The starting design is an antibody Fv that meets its target, Veg protein, with loops from both chains.

Target sequence: MARNALLDIKRSLDGHIGERILLKANGGRRKTVERSGILEETYPSVFVVKLDDDQLFERVSYSYADILTETVELTVCRENEHIRITFVQQ

Starting design: VH: QVQLVESGGGVVQPGRSLRLSCASSGFTVSDYGMHWVRQPPGKGLEWVAFIQAKGGRQYYSDSVKGRFTISRDNSKNTVYLQMNSLRAEDTALYYCARESWTGGKLVGFAYWGQGTLVTVSS VL: EIVLTQSPSSLSASVQDRVTITCRASQVVSIWFAWFQQKPGKAPKLLIYATNNLQSGVPSRFRGSGSGTDFTLTISSLQPEDFATYYCQQLWSLRPTFGGGTKVDIK

A model of the two together, with the target as the first chain:
């Protein structure tokens, strides 16, 4: 049986609430959009990022399915280490 | 090289307070989740508290919630456990442990200190 | 709280025996599971993470397996240095918990 990959992705993000992240959106459009900010909250179906710059929107949300399908790539950024959050397979 | 050194343990009476320190070196303490785990003499491991990396949250076992507070001082690269209203059942060797990740998998508690002993007795 | 029921609480075995320790979680914990070895007077040492991943520096005779709620640590050929207490841990919750431990004595 397939593992519940969305719950595993959420659990990975739960461990990084409050950390700095980099998002790359690559839904097959003309260019990749990069955003950075703080992982603010992990709701049951979506997570919320408080964005760094003074944009029209202060926050953005994505689904865990966006991570699973690689529509959005999420990297946790630390001083000496970057952690890509992806589907965790055994 | 990653090192964790606990200190601040000792003998105290029930109802008193004690603050433990976990001095860290070889890494920036605010970049990692940090945990306290205790072990009563001759008994098993019991998780106590967790502070997430930067801007994150704190979590406590039910046995210590409301009495213990985990905190971090980045300027000293040190994690603290403030223990209030101590009870005899809090007697244990207290370890700090660093959370680790590799390849998107949680490695967990790869690094431990050697512990500091807290004895609560009347 | 996720309760881990570890068994047996103790065992005796001979050098080169196959040793199996089990741990059952009170709810599904997916892959977020670890095993530790602890010798008297020492801090716990991580053996297995994420159910079946061998930590660096750990001998290949140690193997983790399981899924969901049922997890196993196997030592394929027990060595004299494996005389220790072993603990399982779940990390599914942001409040991790440990099993009660298994003391392994060598006959």
């Amino acid at each position: 049986m397939a593992r519940n990959a969305l719950l595993d992705i959420k659990r990975s993000l739960d461990g990084h609430i409050g950390e700095r992240i980099l998002l790359k959106a690559n839904g097959g459009r003309r260019k990749t959009v990069e955003r950075s900010g703080i992982l603010e909250e992990t709701y049951p179906s979506v997570f919320v990022v408080k964005l760094d710059d003074d944009q029209l929107f202060e926050r953005v949300s994505y689904s865990y399915a966006d991570i699973l399908t690689e529509t959005v790539e999420l990297t946790v950024c630390r001083e000496n280490e970057h952690i890509r959050i992806t589907f965790v397979q055994q | 090289q990653v090192q964790l050194v606990e200190s601040g343990g000792g003998v105290v009476q029930p109802g008193r307070s004690l603050r433990l320190s976990c001095a860290s070196s070889g890494f920036t303490v605010s970049d990692y989740g940090m945990h306290w785990v205790r072990q009563p003499p001759g008994k098993g491991l019991e998780w106590v508290a967790f502070i997430q990396a930067k801007g994150g949250r704190q979590y406590y076992s039910d046995s210590v919630k409301g009495r213990f507070t985990i905190s971090r001082d980045n300027s000293k690269n040190t994690v603290y456990l403030q223990m209030n209203s101590l009870r005899a059942e809090d007697t244990a060797l207290y370890y700090c442990a660093r959370e680790s990740w590799t390849g998107g998998k949680l490695v967990g508690f790869a690094y431990w200190g050697q512990g500091t002993l807290v004895t609560v007795s009347s | 709280e996720i309760v881990l029921t570890q068994s047996p609480s103790s065992l005796s075995a001979s050098v080169q025996d196959r040793v199996t320790i089990t741990c059952r979680a009170s709810q599904v914990v997916s892959i977020w599971f670890a095993w530790f070895q602890q010798k008297p007077g020492k801090a716990p040492k991580l053996l297995i993470y994420a159910t079946n991943n061998l930590q660096s520096g750990v001998p290949s005779r140690f193997r983790g397996s399981g899924s969901g709620t049922d997890f196993t640590l196997t030592i394929s050929s027990l060595q004299p240095e494996d005389f220790a207490t072993y603990y399982c841990q779940q990390l599914w919750s942001l409040r991790p918990t440990f099993g009660g431990g298994t003391k392994v004595d060598i006959k």

Binder residues carry H: (heavy) or L: (light), target residues have no prefix, and numbering is sequential along each chain. The light chain sits against the target helix around Asp8 and Arg11, while the heavy chain reaches from that helix to Glu41 and the stretch from Arg78 to Val88.

All structures and binding outcomes here are computed predictions, not observations. Each round alters the template, the best design so far.

## Round 1

How do H:W101M and L:N52Q change binding?

Prediction: They erode it sharply. H:Trp101 rests against Ser12, His16 and Ile83, while L:Asn52 only grazes Gln90. The variant cannot be placed reliably, perhaps because methionine lacks a broad ring. The template stays.

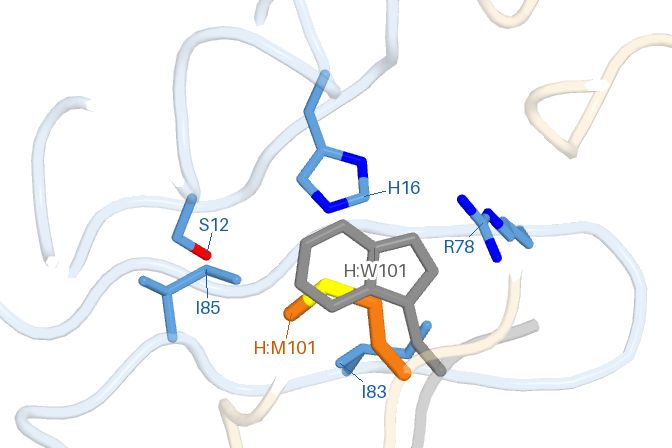
H:W101M near Ser12, His16 and Ile83, with the old side chain gray, the new orange and target residues blue. Here and below, any dashes link polar atoms that lie close in one sampled model; the description keeps to bonds found in a majority of the models.

## Round 2

Is binding preserved, improved or reduced following H:G55R, L:S93Q and L:L94I?

Prediction: Greatly reduced. H:Gly55 skims Ile17 and Gly18, L:Ser93 skims Arg11, and L:Leu94 leans on Asp14. Arginine may crowd the glycine's site, but the variant's position is uncertain.

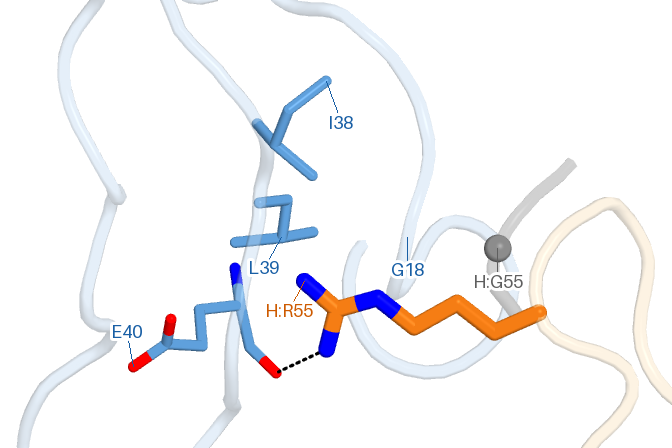
H:G55R beside Gly18, Ile38 and Glu40.

## Round 3

Does the variant with H:Y32I and H:G55L bind less well than the template?

Prediction: Yes, far less well. No dependable arrangement emerges. Isoleucine cannot reproduce H:Tyr32's hydrogen bond to Glu81, and H:55 may again lack room for a side chain.

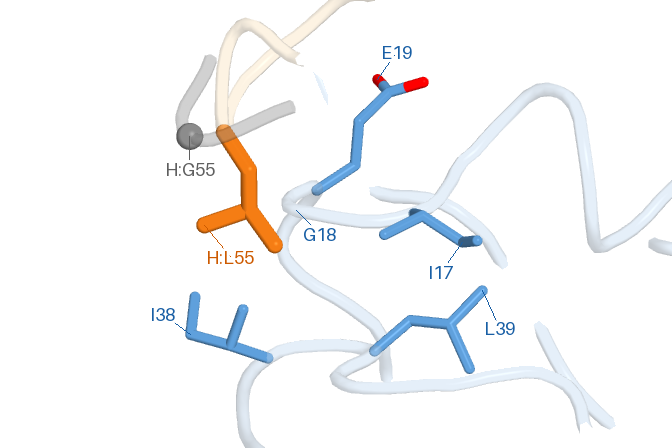
H:G55L overlaid on the template's pose, near Ile17 and Gly18.

## Round 4

What do H:D31Y and L:S30W do to binding?

Prediction: They weaken it severely. H:Asp31 hydrogen-bonds with Arg78 and Glu79, and L:Ser30 with Asp8. Bulky rings may not fit these polar sites, though the new contacts are unclear.

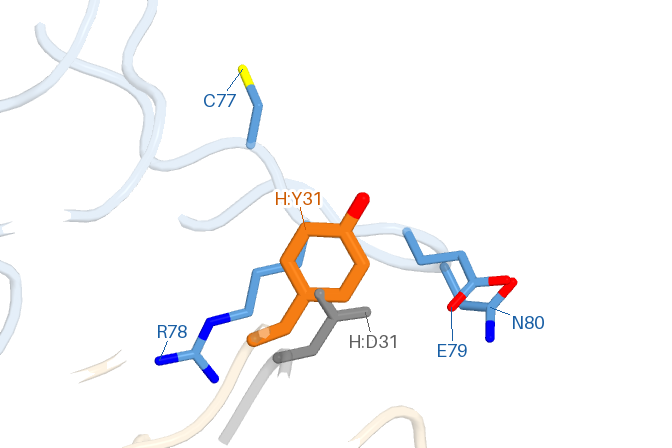
H:D31Y beside Arg78 and Glu79.

## Round 5

Is binding preserved, improved or reduced after H:A53M and L:S30D?

Prediction: Much reduced. H:Ala53 nestles against Glu19, and L:Ser30 bonds to Asp8. The variant finds no clear fit; methionine may be too long, and aspartate probably repels Asp8.

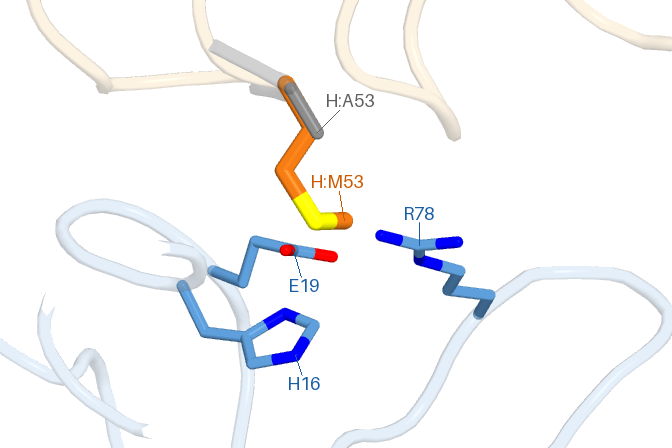
H:A53M overlaid on the template's pose, near His16 and Glu19.

## Round 6

With H:Y32E, H:W101R and L:S30P, does the design bind less well?

Prediction: Yes, by a wide margin. The changes remove hydroxyls bonded to Glu81 and Asp8, plus the ring against His16 and Ile83. With no trustworthy placement, the cause cannot be narrowed down.

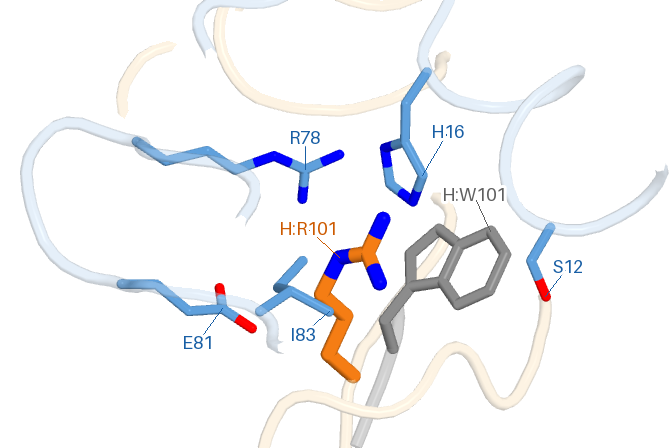
H:W101R overlaid on the template's pose, near His16 and Ile83.

## Round 7

How do H:D31R, H:Q52N and L:W32Y affect binding?

Prediction: They erode it heavily. The geometry is uncertain, but arginine could repel Arg78, asparagine may fall short of Asp14's backbone, and tyrosine may not reproduce L:Trp32's contacts with Asp8 and Arg11.

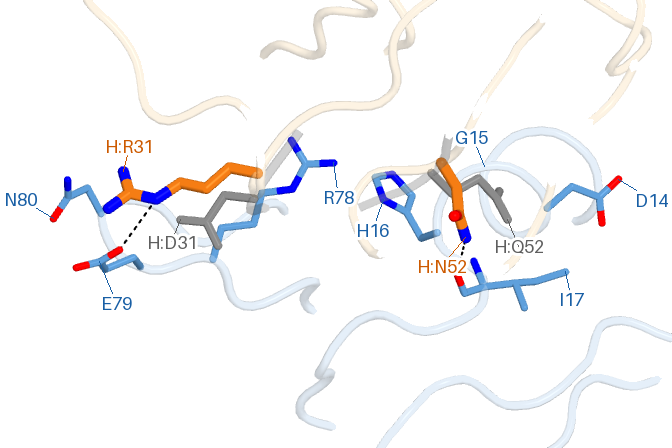
H:D31R and H:Q52N with Asp14, Arg78 and Glu79.

## Round 8

Is binding preserved, improved or reduced following H:W101Y and L:W92F?

Prediction: Greatly improved. H:Tyr101 gives up Ser12 but stays against His16 and Ile83, adding a hydrogen bond to His16. L:Phe92 lets go of Leu7 while keeping its packing and backbone bond with Arg11. Elsewhere, H:Gln52 gains a bond to Gly15's backbone and L:Trp32 meets Ser12.

Smaller rings may let the helix settle closer, though neither change is tested alone. Both enter the template.

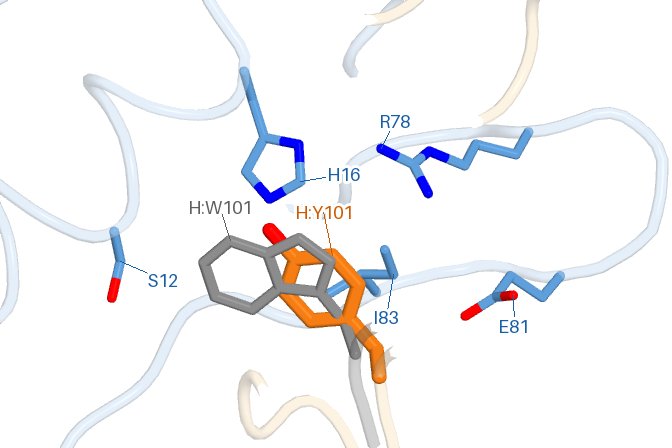
H:W101Y among Ser12, His16 and Ile83.

## Round 9

Does the variant with H:Y32K and H:G104P bind less well than the template?

Prediction: No, it binds better. H:Lys32 replaces a hydrogen bond to Glu81 with a salt bridge, despite lying near positive Arg78. H:Pro104 rests on Thr86, where glycine merely brushed Ile83 and Arg84, and H:Asp31 now also presses against Glu79. Charge pairing and a stiffer loop may both help. Both changes carry forward.

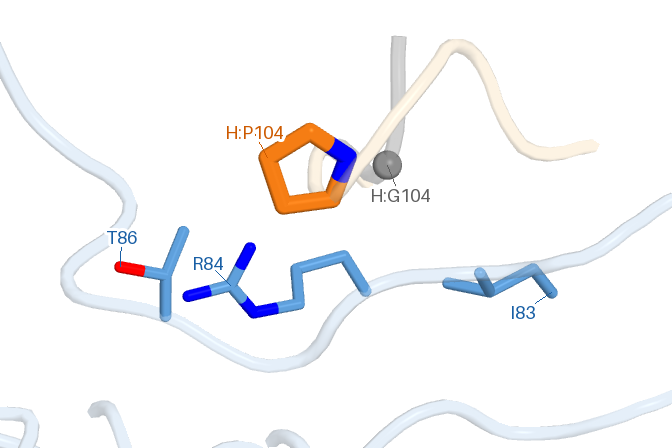
H:G104P beside Ile83, Arg84 and Thr86.

## Round 10

How do H:K105V and L:F92Q change binding?

Prediction: They weaken it greatly. H:Lys105 lies along Val88, and L:Phe92 against Arg11. Valine's shorter reach or the missing ring could explain why the variant has no convincing fit.

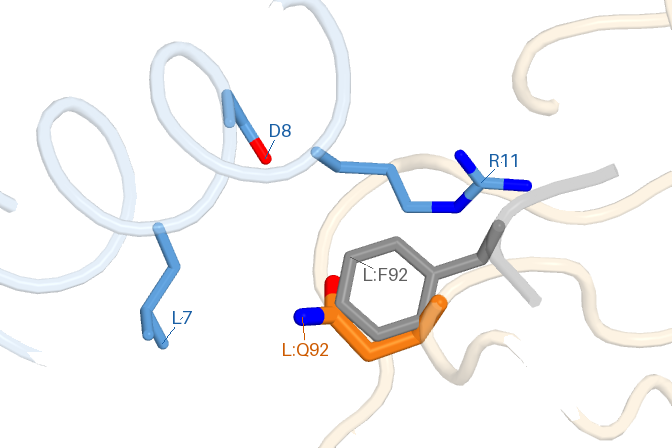
L:F92Q near Leu7, Asp8 and Arg11.

## Round 11

Is binding preserved, improved or reduced after L:N52Q and L:L91R?

Prediction: Sharply reduced. L:Gln52 gains contact with Gln90, and L:Arg91 keeps the backbone bond to Arg11 but brings a positive charge beside it, probably causing repulsion. H:Asp31 also loses its bonds with Arg78 and Glu79.

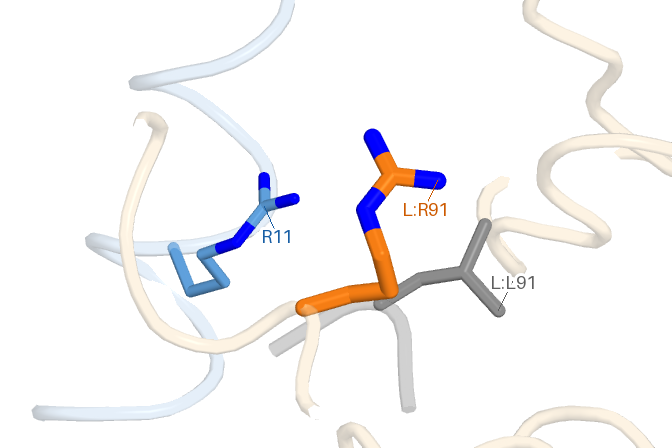
L:L91R beside Arg11.

## Round 12

With H:G55T and L:F92L, does the design bind less well?

Prediction: Yes, much less well. In this template, H:Gly55 shares a backbone hydrogen bond with Gly18; threonine trades it for contact with Ile17. L:Leu92 keeps its backbone bond to Arg11 but loses the packing. The binder shifts, and gains at Glu40 and Ile83 apparently cannot offset losses that include Arg78 and Glu79.

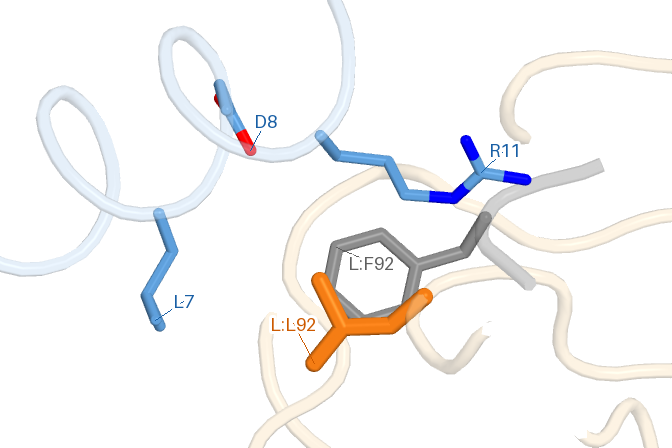
L:F92L near Leu7, Asp8 and Arg11.

## Round 13

What do H:G33W and H:G103Y do to binding?

Prediction: They erode it severely. These glycines lightly touch Arg78 and Ile83, respectively. The variant's placement is unresolved; large rings may clash or distort the loops.

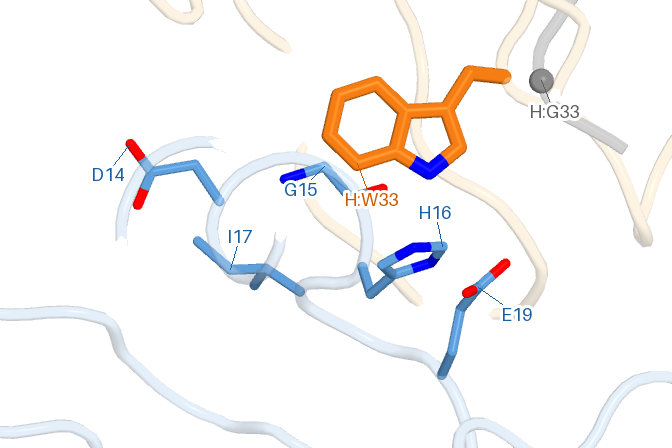
H:G33W near Gly15, His16 and Glu19.

## Round 14

Is binding preserved, improved or reduced following H:P104F, L:W32Q and L:S93E?

Prediction: Greatly reduced. L:Ser93 hardly contacts Arg11, so losing the proline at Thr86 or the tryptophan spanning Asp8, Arg11 and Ser12 seems likelier to matter. No reliable structure settles this.

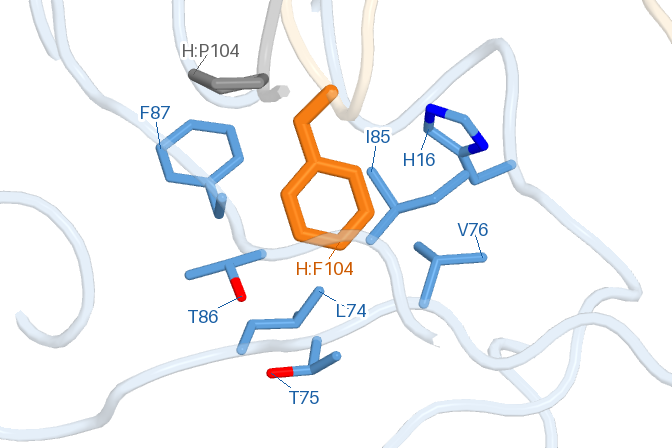
H:P104F near Ile85, Thr86 and Phe87.

## Round 15

Does the variant with H:K32L and L:S30W bind less well than the template?

Prediction: Yes, far less well. Leucine cannot form the salt bridge to Glu81, and tryptophan replaces Asp8's small hydrogen-bond partner. Either could account for the lack of a settled fit.

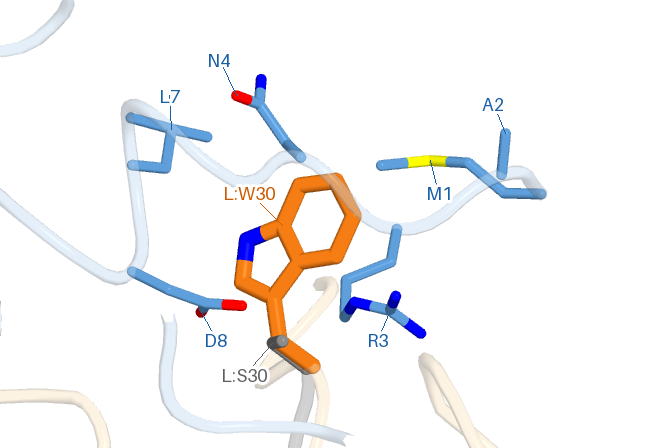
L:S30W overlaid on the template's pose, near Asn4, Leu7 and Asp8.

## Round 16

How do L:S30G and L:W32F affect binding?

Prediction: They weaken it sharply. Both positions lose their hydrogen bonds to Asp8, although L:Phe32 still lies against Asp8 and Arg11. The binder moves, gaining bonds to Arg11 while losing others to Arg78 and Glu79. Asp8 seems to need donors.

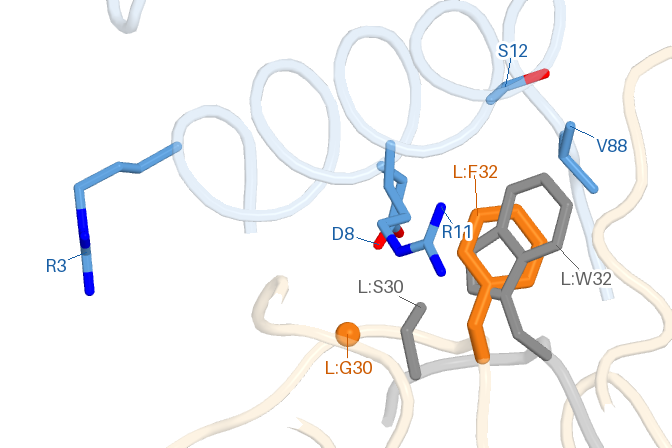
L:W32F and L:S30G around Asp8, Arg11 and Ser12.

## Round 17

Is binding preserved, improved or reduced after H:G103F and L:F92S?

Prediction: Much reduced. Serine removes the ring against Arg11, and phenylalanine may overfill the space by Ile83, though the variant's contacts remain uncertain.

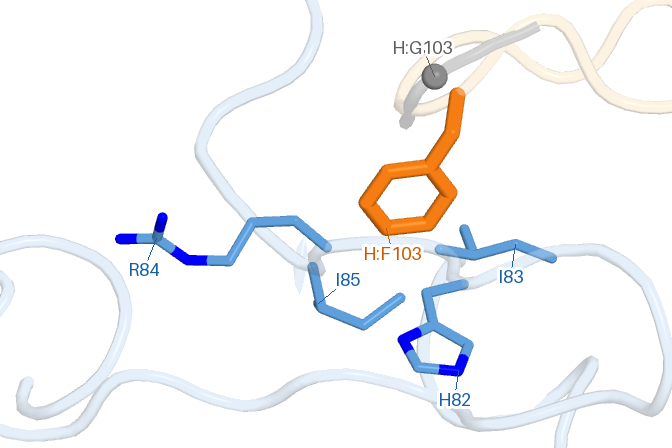
H:G103F overlaid on the template's pose, near Ile83 and Arg84.

## Round 18

With H:T102S, L:I31Y and L:T51I, does the design bind less well?

Prediction: No, it binds better. Where L:Ile31 touched Val88, tyrosine spans Asp8, Val88 and Gln90, although L:Trp32 loses its packing against Asp8. The other two positions make no steady contact before or after, so the tyrosine is the likeliest, but unproven, contributor. All three changes enter the template.

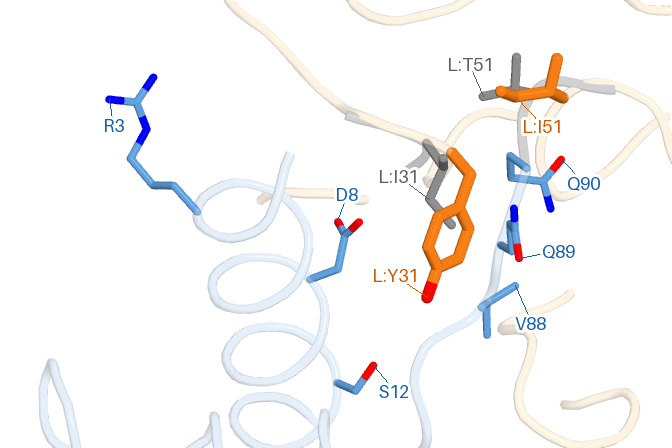
L:I31Y and L:T51I with Asp8, Val88 and Gln90.

## The resulting design

The best design combines H:Y32K, H:W101Y, H:T102S, H:G104P, L:I31Y, L:T51I and L:W92F. Its interface is modelled confidently, and it is predicted to bind far better than the start.

Final design: VH: QVQLVESGGGVVQPGRSLRLSCASSGFTVSDKGMHWVRQPPGKGLEWVAFIQAKGGRQYYSDSVKGRFTISRDNSKNTVYLQMNSLRAEDTALYYCARESYSGPKLVGFAYWGQGTLVTVSS VL: EIVLTQSPSSLSASVQDRVTITCRASQVVSYWFAWFQQKPGKAPKLLIYAINNLQSGVPSRFRGSGSGTDFTLTISSLQPEDFATYYCQQLFSLRPTFGGGTKVDIK

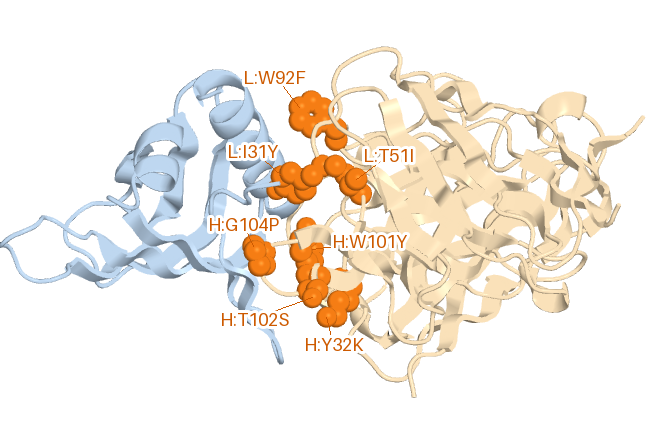
The final complex, with the target pale blue, the binder pale orange and changed side chains as orange spheres.

What does Veg want from a binder? Along its helix, the predictions favor hydrogen-bond donors for Asp8 (L:Ser30 and L:Trp32), a compact aromatic ring against Arg11 (L:Phe92), and a ring that can also bond to His16 (H:Tyr101). Farther along, they favor H:Asp31's bonds with Arg78 and Glu79, a positive H:Lys32 facing Glu81, and H:Pro104 and L:Tyr31 covering Thr86, Val88 and Gln90.

They disfavor enlarging the glycines at H:33, H:55 and H:103, placing like charges beside Asp8 or Arg11, and removing the rings at H:101 and L:92. Because every round combines changes, these preferences for individual positions remain inferences.